The target is a 3'(2'),5'-bisphosphate nucleotidase of the CysQ family from Methylocystaceae, and the sequence may cover only one domain.

Target sequence: MTVDAVDARLLNELARLCVEAGRTILDVYEAESIAVRAKDDRSPVTEADERAEAILISGLAALFPHVPVIAEEASSRDGAPSSAPKTFLLVDPLDGTREFIARNGEFTVNVGLVSGGVPVAGCVHAPALGATWIGATGLG

Starting minibinder, 63 residues: SVPYDALLKLVLPFLKTEEDLEEAERIQDQYFKEIRENGRASPESEQALEEMLARNGVIMLKN

In silico complex, binder last:
Amino acid sequence: MTVDAVDARLLNELARLCVEAGRTILDVYEAESIAVRAKDDRSPVTEADERAEAILISGLAALFPHVPVIAEEASSRDGAPSSAPKTFLLVDPLDGTREFIARNGEFTVNVGLVSGGVPVAGCVHAPALGATWIGATGLG
Amino acid sequence: SVPYDALLKLVLPFLKTEEDLEEAERIQDQYFKEIRENGRASPESEQALEEMLARNGVIMLKN
């Protein structure tokens, strides 16, 4: 995959994937809102993040074969590679954990395709706002 | 806000001048302020955001 090969069709598939991940986040978000009757030791924000991550990792492997996926959280906890690959996908399945907990709706799903140290394509999806943004170099 | 910051990062590589950056920030500030205060953006602010994004290679998808 070269940076010049990301076209509108691939970007739309990325958006669909981010929306799918966002829907899983909303399932958890809405259940927490009305699930006062049930006590659970597991944090809802952690569950939402993990569900979204699983969807994103699986889908990104299909959309961008052979492009490494680097999760921002996992790289911090598991030790990042000594050097980043030239081209990789940077994933933040649930950005805005404070906003999720505060229930103000200002959290996002973020995916970026990074090449040569710069973002060359990406998707931001705000599930509670129902808004999705996609971009790439050379579009427009 | 998190959506504001994420969206700015998405357009940042395409902004060529400080004036373009200031305009992008102003338009996003107004859009997200209206979301916070009113639960939705006015048609005028939404259109301004969409036009600014389109000039910078970013598409707003409506579900």

The site is a largely nonpolar stretch of target strands, including Val124, Trp133 and Ile134, bordered by acidic Asp95, Glu99 and Glu106. The binder lays its first helix across this surface and pairs a short strand with target Thr132 and Ile134. All structures and binding outcomes here are computed predictions, with no measured affinities behind them. Each step makes replacements in the current lead, initially the starting binder.

## Step 1

Introducing S1Y, R36D and L53I is predicted to lower affinity sharply. Binder Ser1 and Arg36 graze target Glu106 in the lead, and Leu53 grazes target Trp133. The variant cannot be placed reliably, so its contacts are unknown. An aspartate near Glu106 may be repelled, but all three replacements remain suspects.

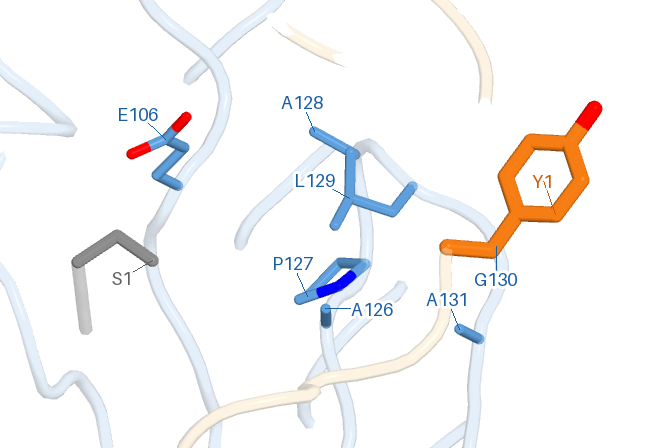
S1Y laid onto the earlier pose near target Glu106 and Leu129, with the old side chain gray, the new one orange and target residues blue. The close-ups each come from a single predicted structure, whose polar contacts are dashed; the discussion ignores those that don't recur across predictions.

## Step 2

Note on V2N, P3S and L10T: predicted affinity weakens. In the first helix, Asn2 and Ser3 add hydrogen bonds to the target backbone at Asp95 and Glu106. However, Ser3 gives up proline's contacts with target Thr108 and Leu129. Leu10 covers target Gly122, Trp133 and Ile134, whereas the shorter Thr10 only brushes Val124. The new polar bonds apparently cannot repay the lost nonpolar packing.

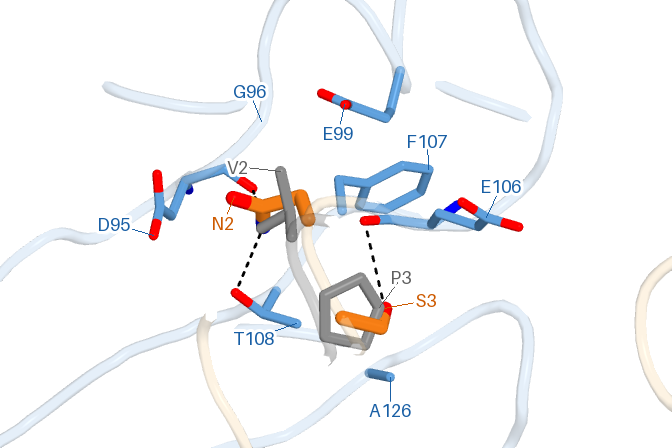
V2N and P3S beside target Asp95, Glu99, Glu106 and Thr108.

## Step 3

The L10F, Y31L, L61R variant should bind less tightly than the current lead. No dependable pose emerges. Phenylalanine may be too bulky for the space Leu10 fills, and arginine brings charge where the strand's Leu61 rests against target Thr132 and Ile134. Binder Tyr31 has no consistent target contact to lose.

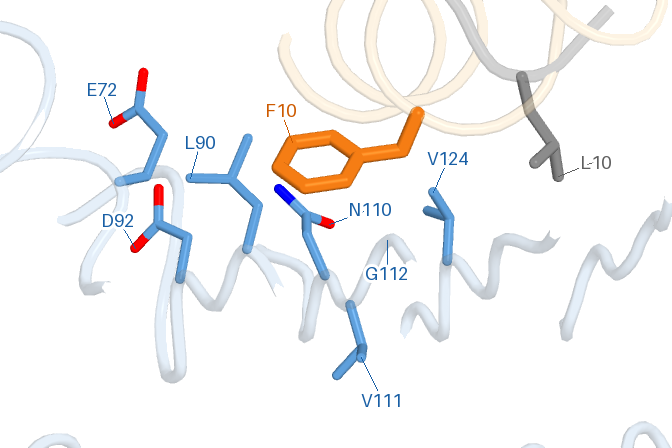
L10F with target Leu90, Asp92, Asn110 and Val124.

## Step 4

Introducing P3M, R36M and L53Y keeps predicted affinity about level, and the lead stays. Met3 retains proline's three partners and adds target Ala126, consistent with a nonpolar side chain suiting this spot. Met36 still only skims target Glu106, while Tyr53 in the third helix settles against target Trp133. Binder Leu7 and Phe14 gain contacts, but Phe32 leaves Trp133, so gains and losses may cancel.

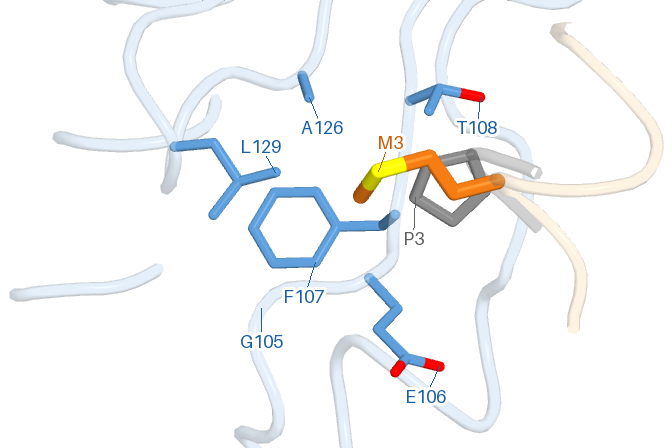
P3M among target Glu106, Thr108, Ala126 and Leu129.

## Step 5

Note on L10Y and R36L: predicted affinity falls steeply. The model finds no trustworthy arrangement of the complex. Since methionine at binder position 36 is tolerated in step 4, suspicion leans toward Tyr10, which puts a large ring and a hydroxyl into leucine's nonpolar seat against target Trp133 and Ile134.

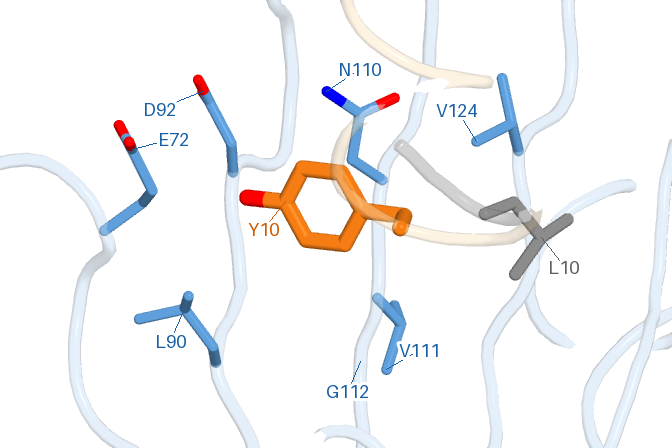
L10Y with target Glu72, Asp92, Asn110 and Val124.

## Step 6

The S1R, P3N, N63D variant should bind more weakly than the current lead. Asn3 meets target Glu99 and hydrogen bonds to the Glu106 backbone but, like serine, abandons Thr108 and Leu129. Binder Val2 loses Glu99, Arg1 finds no stable partner, and Asp63 keeps only a faint contact with target Gly130. Gains elsewhere, including a salt bridge from binder Arg36 to Glu106, evidently fall short.

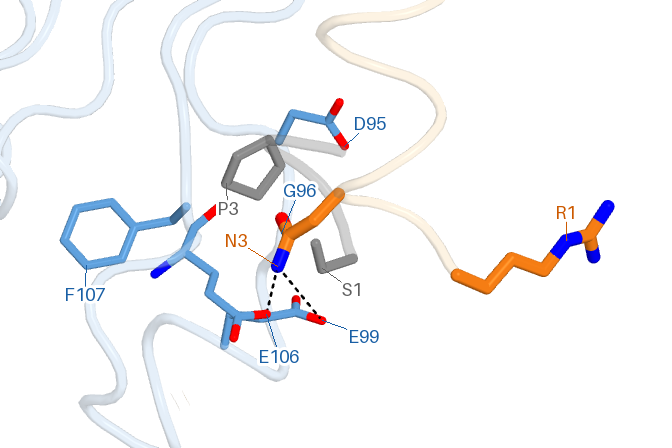
P3N and S1R near target Asp95, Glu99 and Glu106, with the old binder laid onto the new pose.

## Step 7

Introducing P13V, L53I and I59R lowers predicted affinity by a wide margin. In the lead, Pro13 lies against target Pro119, and Ile59 forms a backbone hydrogen bond with target Ile134. The variant's placement is uncertain. Arginine favors strands less than isoleucine does and might loosen the pairing, though either accompanying replacement could be responsible.

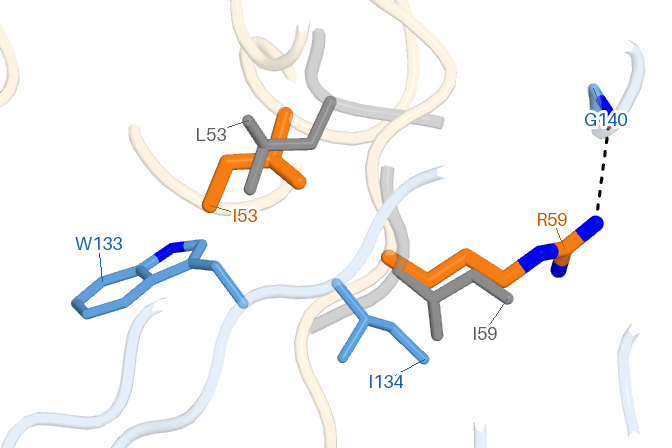
I59R and L53I near target Trp133, Ile134 and Gly140.

## Step 8

Note on P3K and A6S: modelled affinity declines. Both make the first helix more polar, where Pro3 meets target Thr108 and Leu129 and Ala6 meets target Val124. With no reliable pose, the cost of burying polar groups is only a plausible explanation. Lysine's possible attraction to target Glu106 does not rescue the pair.

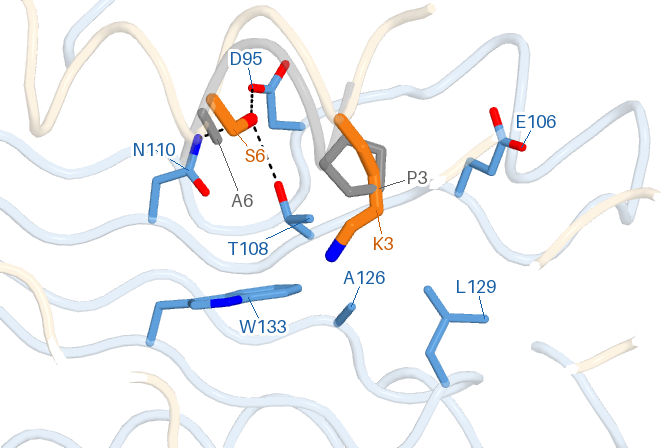
P3K and A6S with target Asp95, Glu106, Thr108 and Leu129.

## Step 9

The R36E, L53M, V58L variant should bind far less tightly than the current lead. The original side chains make only glancing contacts, Arg36 with target Glu106 and the other two around target Trp133, yet the variant has no well-defined pose. As in step 1, an acid near Glu106 suggests repulsion. Changes at binder positions 53 and 58 could also disturb the approach to its strand.

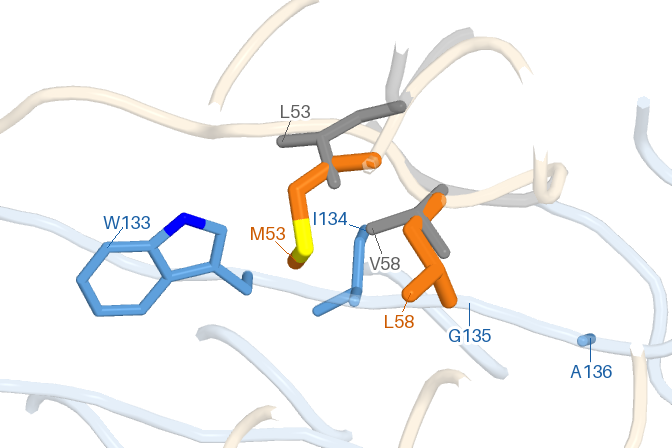
V58L and L53M beside target Trp133, Ile134 and Gly135.

## Step 10

Introducing E50I and I59T raises predicted affinity substantially, and this variant becomes the current lead. Position 50, in the third helix, has no regular target contact before or after. Thr59 preserves the backbone bond to target Ile134, and binder Asn63 gains one to target Gly130, extending the pairing. Threonine keeps a branched, strand-friendly shape, and Ile50 might steady the binder's fold. The contacts alone explain little of so large a gain, and neither replacement can be credited separately.

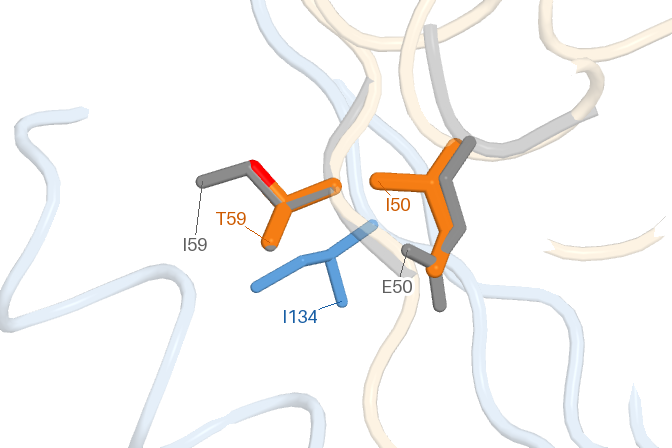
I59T and E50I with target Ile134.

## Step 11

Note on P13M and L49K: predicted affinity drops heavily. The lead's Pro13 contacts target Pro119, and its Leu49 lies at the fringe of target Trp133. The variant cannot be positioned with confidence. Methionine lacks proline's rigid ring and could reshape the first helix, while lysine may destabilize a nonpolar part of the third.

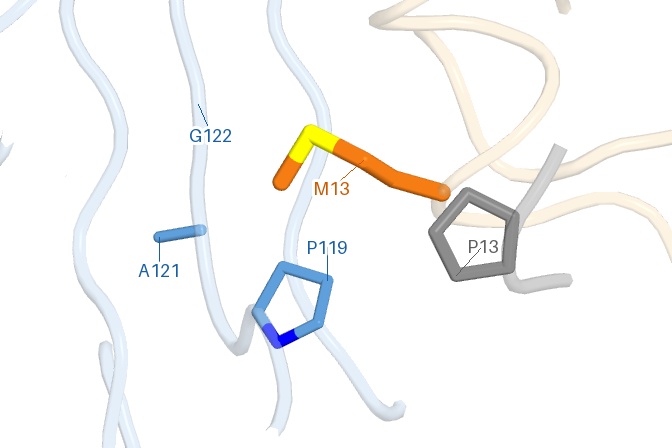
P13M near target Pro119, Ala121 and Gly122.

## Step 12

The Q28A, D29Y, K62R variant should bind more tightly than the current lead, and it takes over with all three replacements. Positions 28 and 29 in the second helix make no lasting target contact, and Arg62 brushes target Gly130 as lysine does. The gains appear elsewhere: binder Phe32 and Ile35 reach target Leu129, and Phe14 adds target Gly135. The effect seems indirect, perhaps a better-seated second helix.

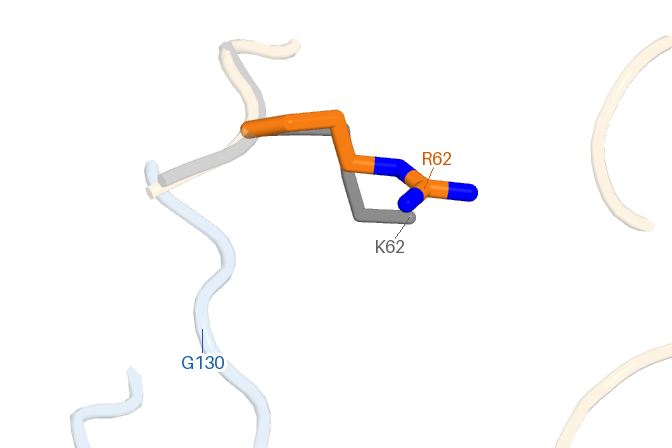
K62R next to target Gly130.

## Step 13

Introducing F32K, I35F and R62L is expected to lower affinity greatly. Lys32 loses phenylalanine's hold on target Leu129 and Trp133, and Phe35 fails to keep isoleucine's contact with Leu129. Leu62 only grazes target Gly130 and Ala131. The first helix gains some contacts, but its Val2 leaves target Asp95, Gly96 and Glu99. Loss of the second helix's nonpolar patch is a likely cause.

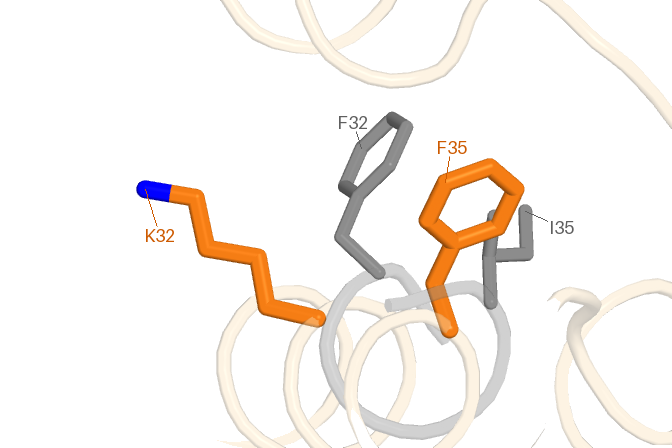
F32K and I35F, with the old binder laid onto the new pose and no target residue within drawing range.

## Step 14

Note on S1G, F32Y and L61F: computed affinity weakens. Gly1 remains marginal at target Glu106, and Phe61 keeps both the backbone bond to target Thr132 and the contact with Ile134. Tyr32 holds target Trp133 but loses Leu129, while binder Leu10 loses Ile134. The added hydroxyl may suit Leu129 poorly, and the larger Phe61 may nudge Leu10 aside.

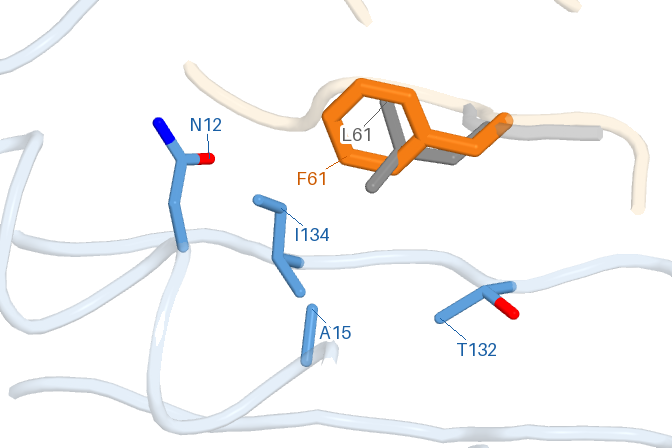
L61F among target Asn12, Ala15, Thr132 and Ile134.

## Step 15

The L53Y, M60F variant should bind much more weakly than the current lead. Binder Met60 rests on target Trp133 with Leu53 nearby, and the variant yields no credible pose. Tyr53 is tolerated in the different setting of step 4, which points toward the rigid Phe60, or toward two new rings crowding the same tryptophan.

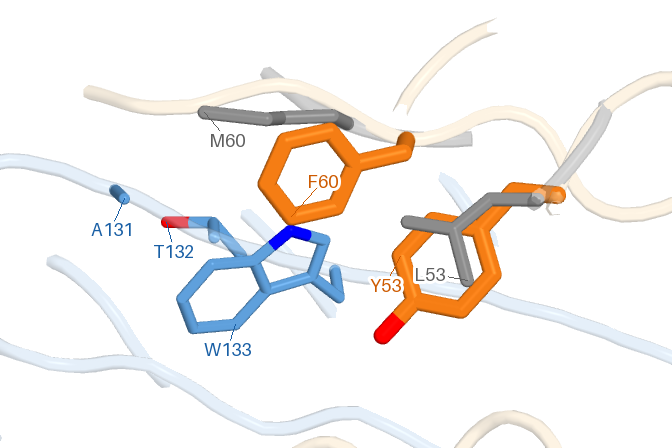
M60F and L53Y laid onto the earlier pose beside target Ala131, Thr132 and Trp133.

## Step 16

Introducing L7R and V58G cuts predicted affinity severely. Arg7 trades leucine's contact with target Trp133 for a salt bridge to Asp95 and hydrogen bonds to Thr108 and the Glu106 backbone. The binder shifts: its Leu8 takes over Trp133, Tyr4 meets Glu106 and Thr108, and Val2 loses its grip on target Asp95, Gly96 and Glu99. Gly58 loses a light touch on Trp133 and may loosen the loop before the strand. The polar network apparently comes at the cost of a better overall fit.

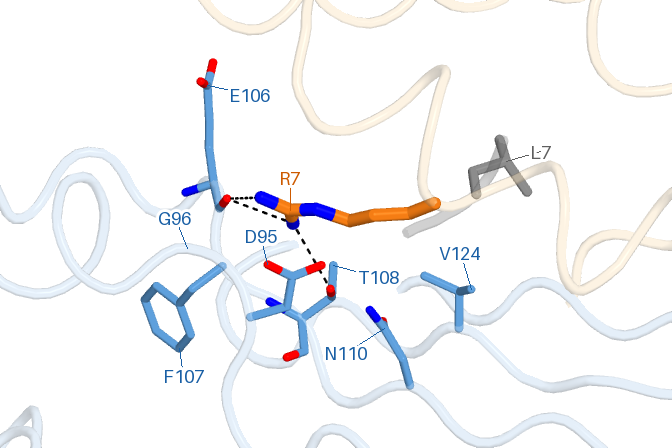
L7R near target Asp95, Glu106 and Thr108, with the old binder laid onto the new pose.

## Step 17

Note on P13Y, R36N and R62H: predicted affinity decreases. Tyr13 still contacts target Pro119, and His62 still skims target Gly130. The clearest change is at binder position 36, where the lead's arginine now forms a salt bridge with target Glu106 that short, neutral asparagine cannot make. This loss probably contributes, though it is not isolated.

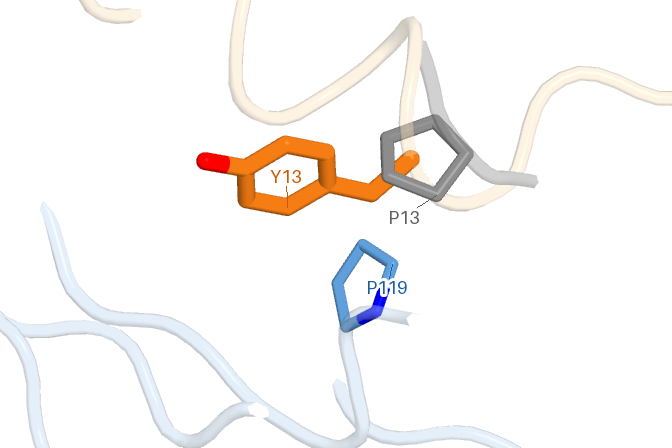
P13Y against target Pro119.

## The resulting design

The best design is the lead from step 12, carrying Q28A, D29Y, E50I, I59T and K62R. It has a confidently modelled interface and is predicted to bind far better than the start.

Final sequence: SVPYDALLKLVLPFLKTEEDLEEAERIAYQYFKEIRENGRASPESEQALIEMLARNGVTMLRN

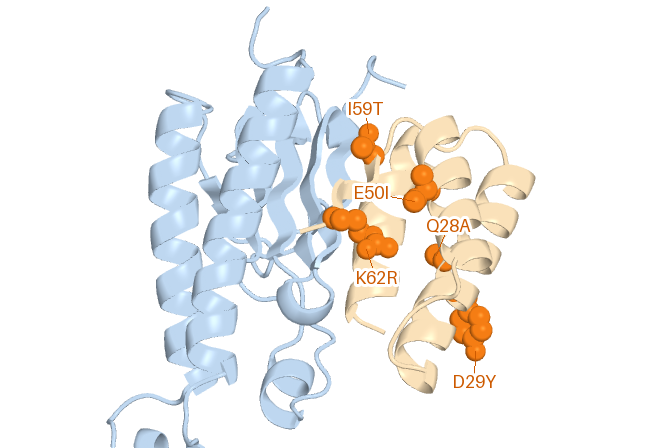
The whole final complex, with the target pale blue, the binder pale orange and side chains that differ from the start as orange spheres.

## What this target wants

Because replacements come in groups, preferences at single positions are inferences. The predictions favor a nonpolar first helix: Val2 against target Asp95 to Glu99, proline or possibly methionine at position 3 against Thr108 and Leu129, and small Ala6 against Val124. Leu7 and Leu10 cover target Trp133, while Pro13 and Phe14 meet target Pro119 and Gly135 to Thr137.

On the second helix, they favor Phe32 and Ile35 against target Leu129, with a positive Arg36 facing Glu106. The binder's strand and tail pair through the backbone, Thr59 with target Ile134, Leu61 with Thr132 and Asn63 with Gly130, while flexible Met60 rests on Trp133. Both predicted gains include replacements away from the contact surface, so support for the binder's fold may matter too.

The predictions disfavor polar or charged side chains at binder positions 3, 7 and 32, an acid at 36, a smaller polar residue or an aromatic ring at 10, added rings at 35, 60 and 61, and loss of Pro13. Extra hydrogen bonds and salt bridges do not pay off in these models when they displace nonpolar packing.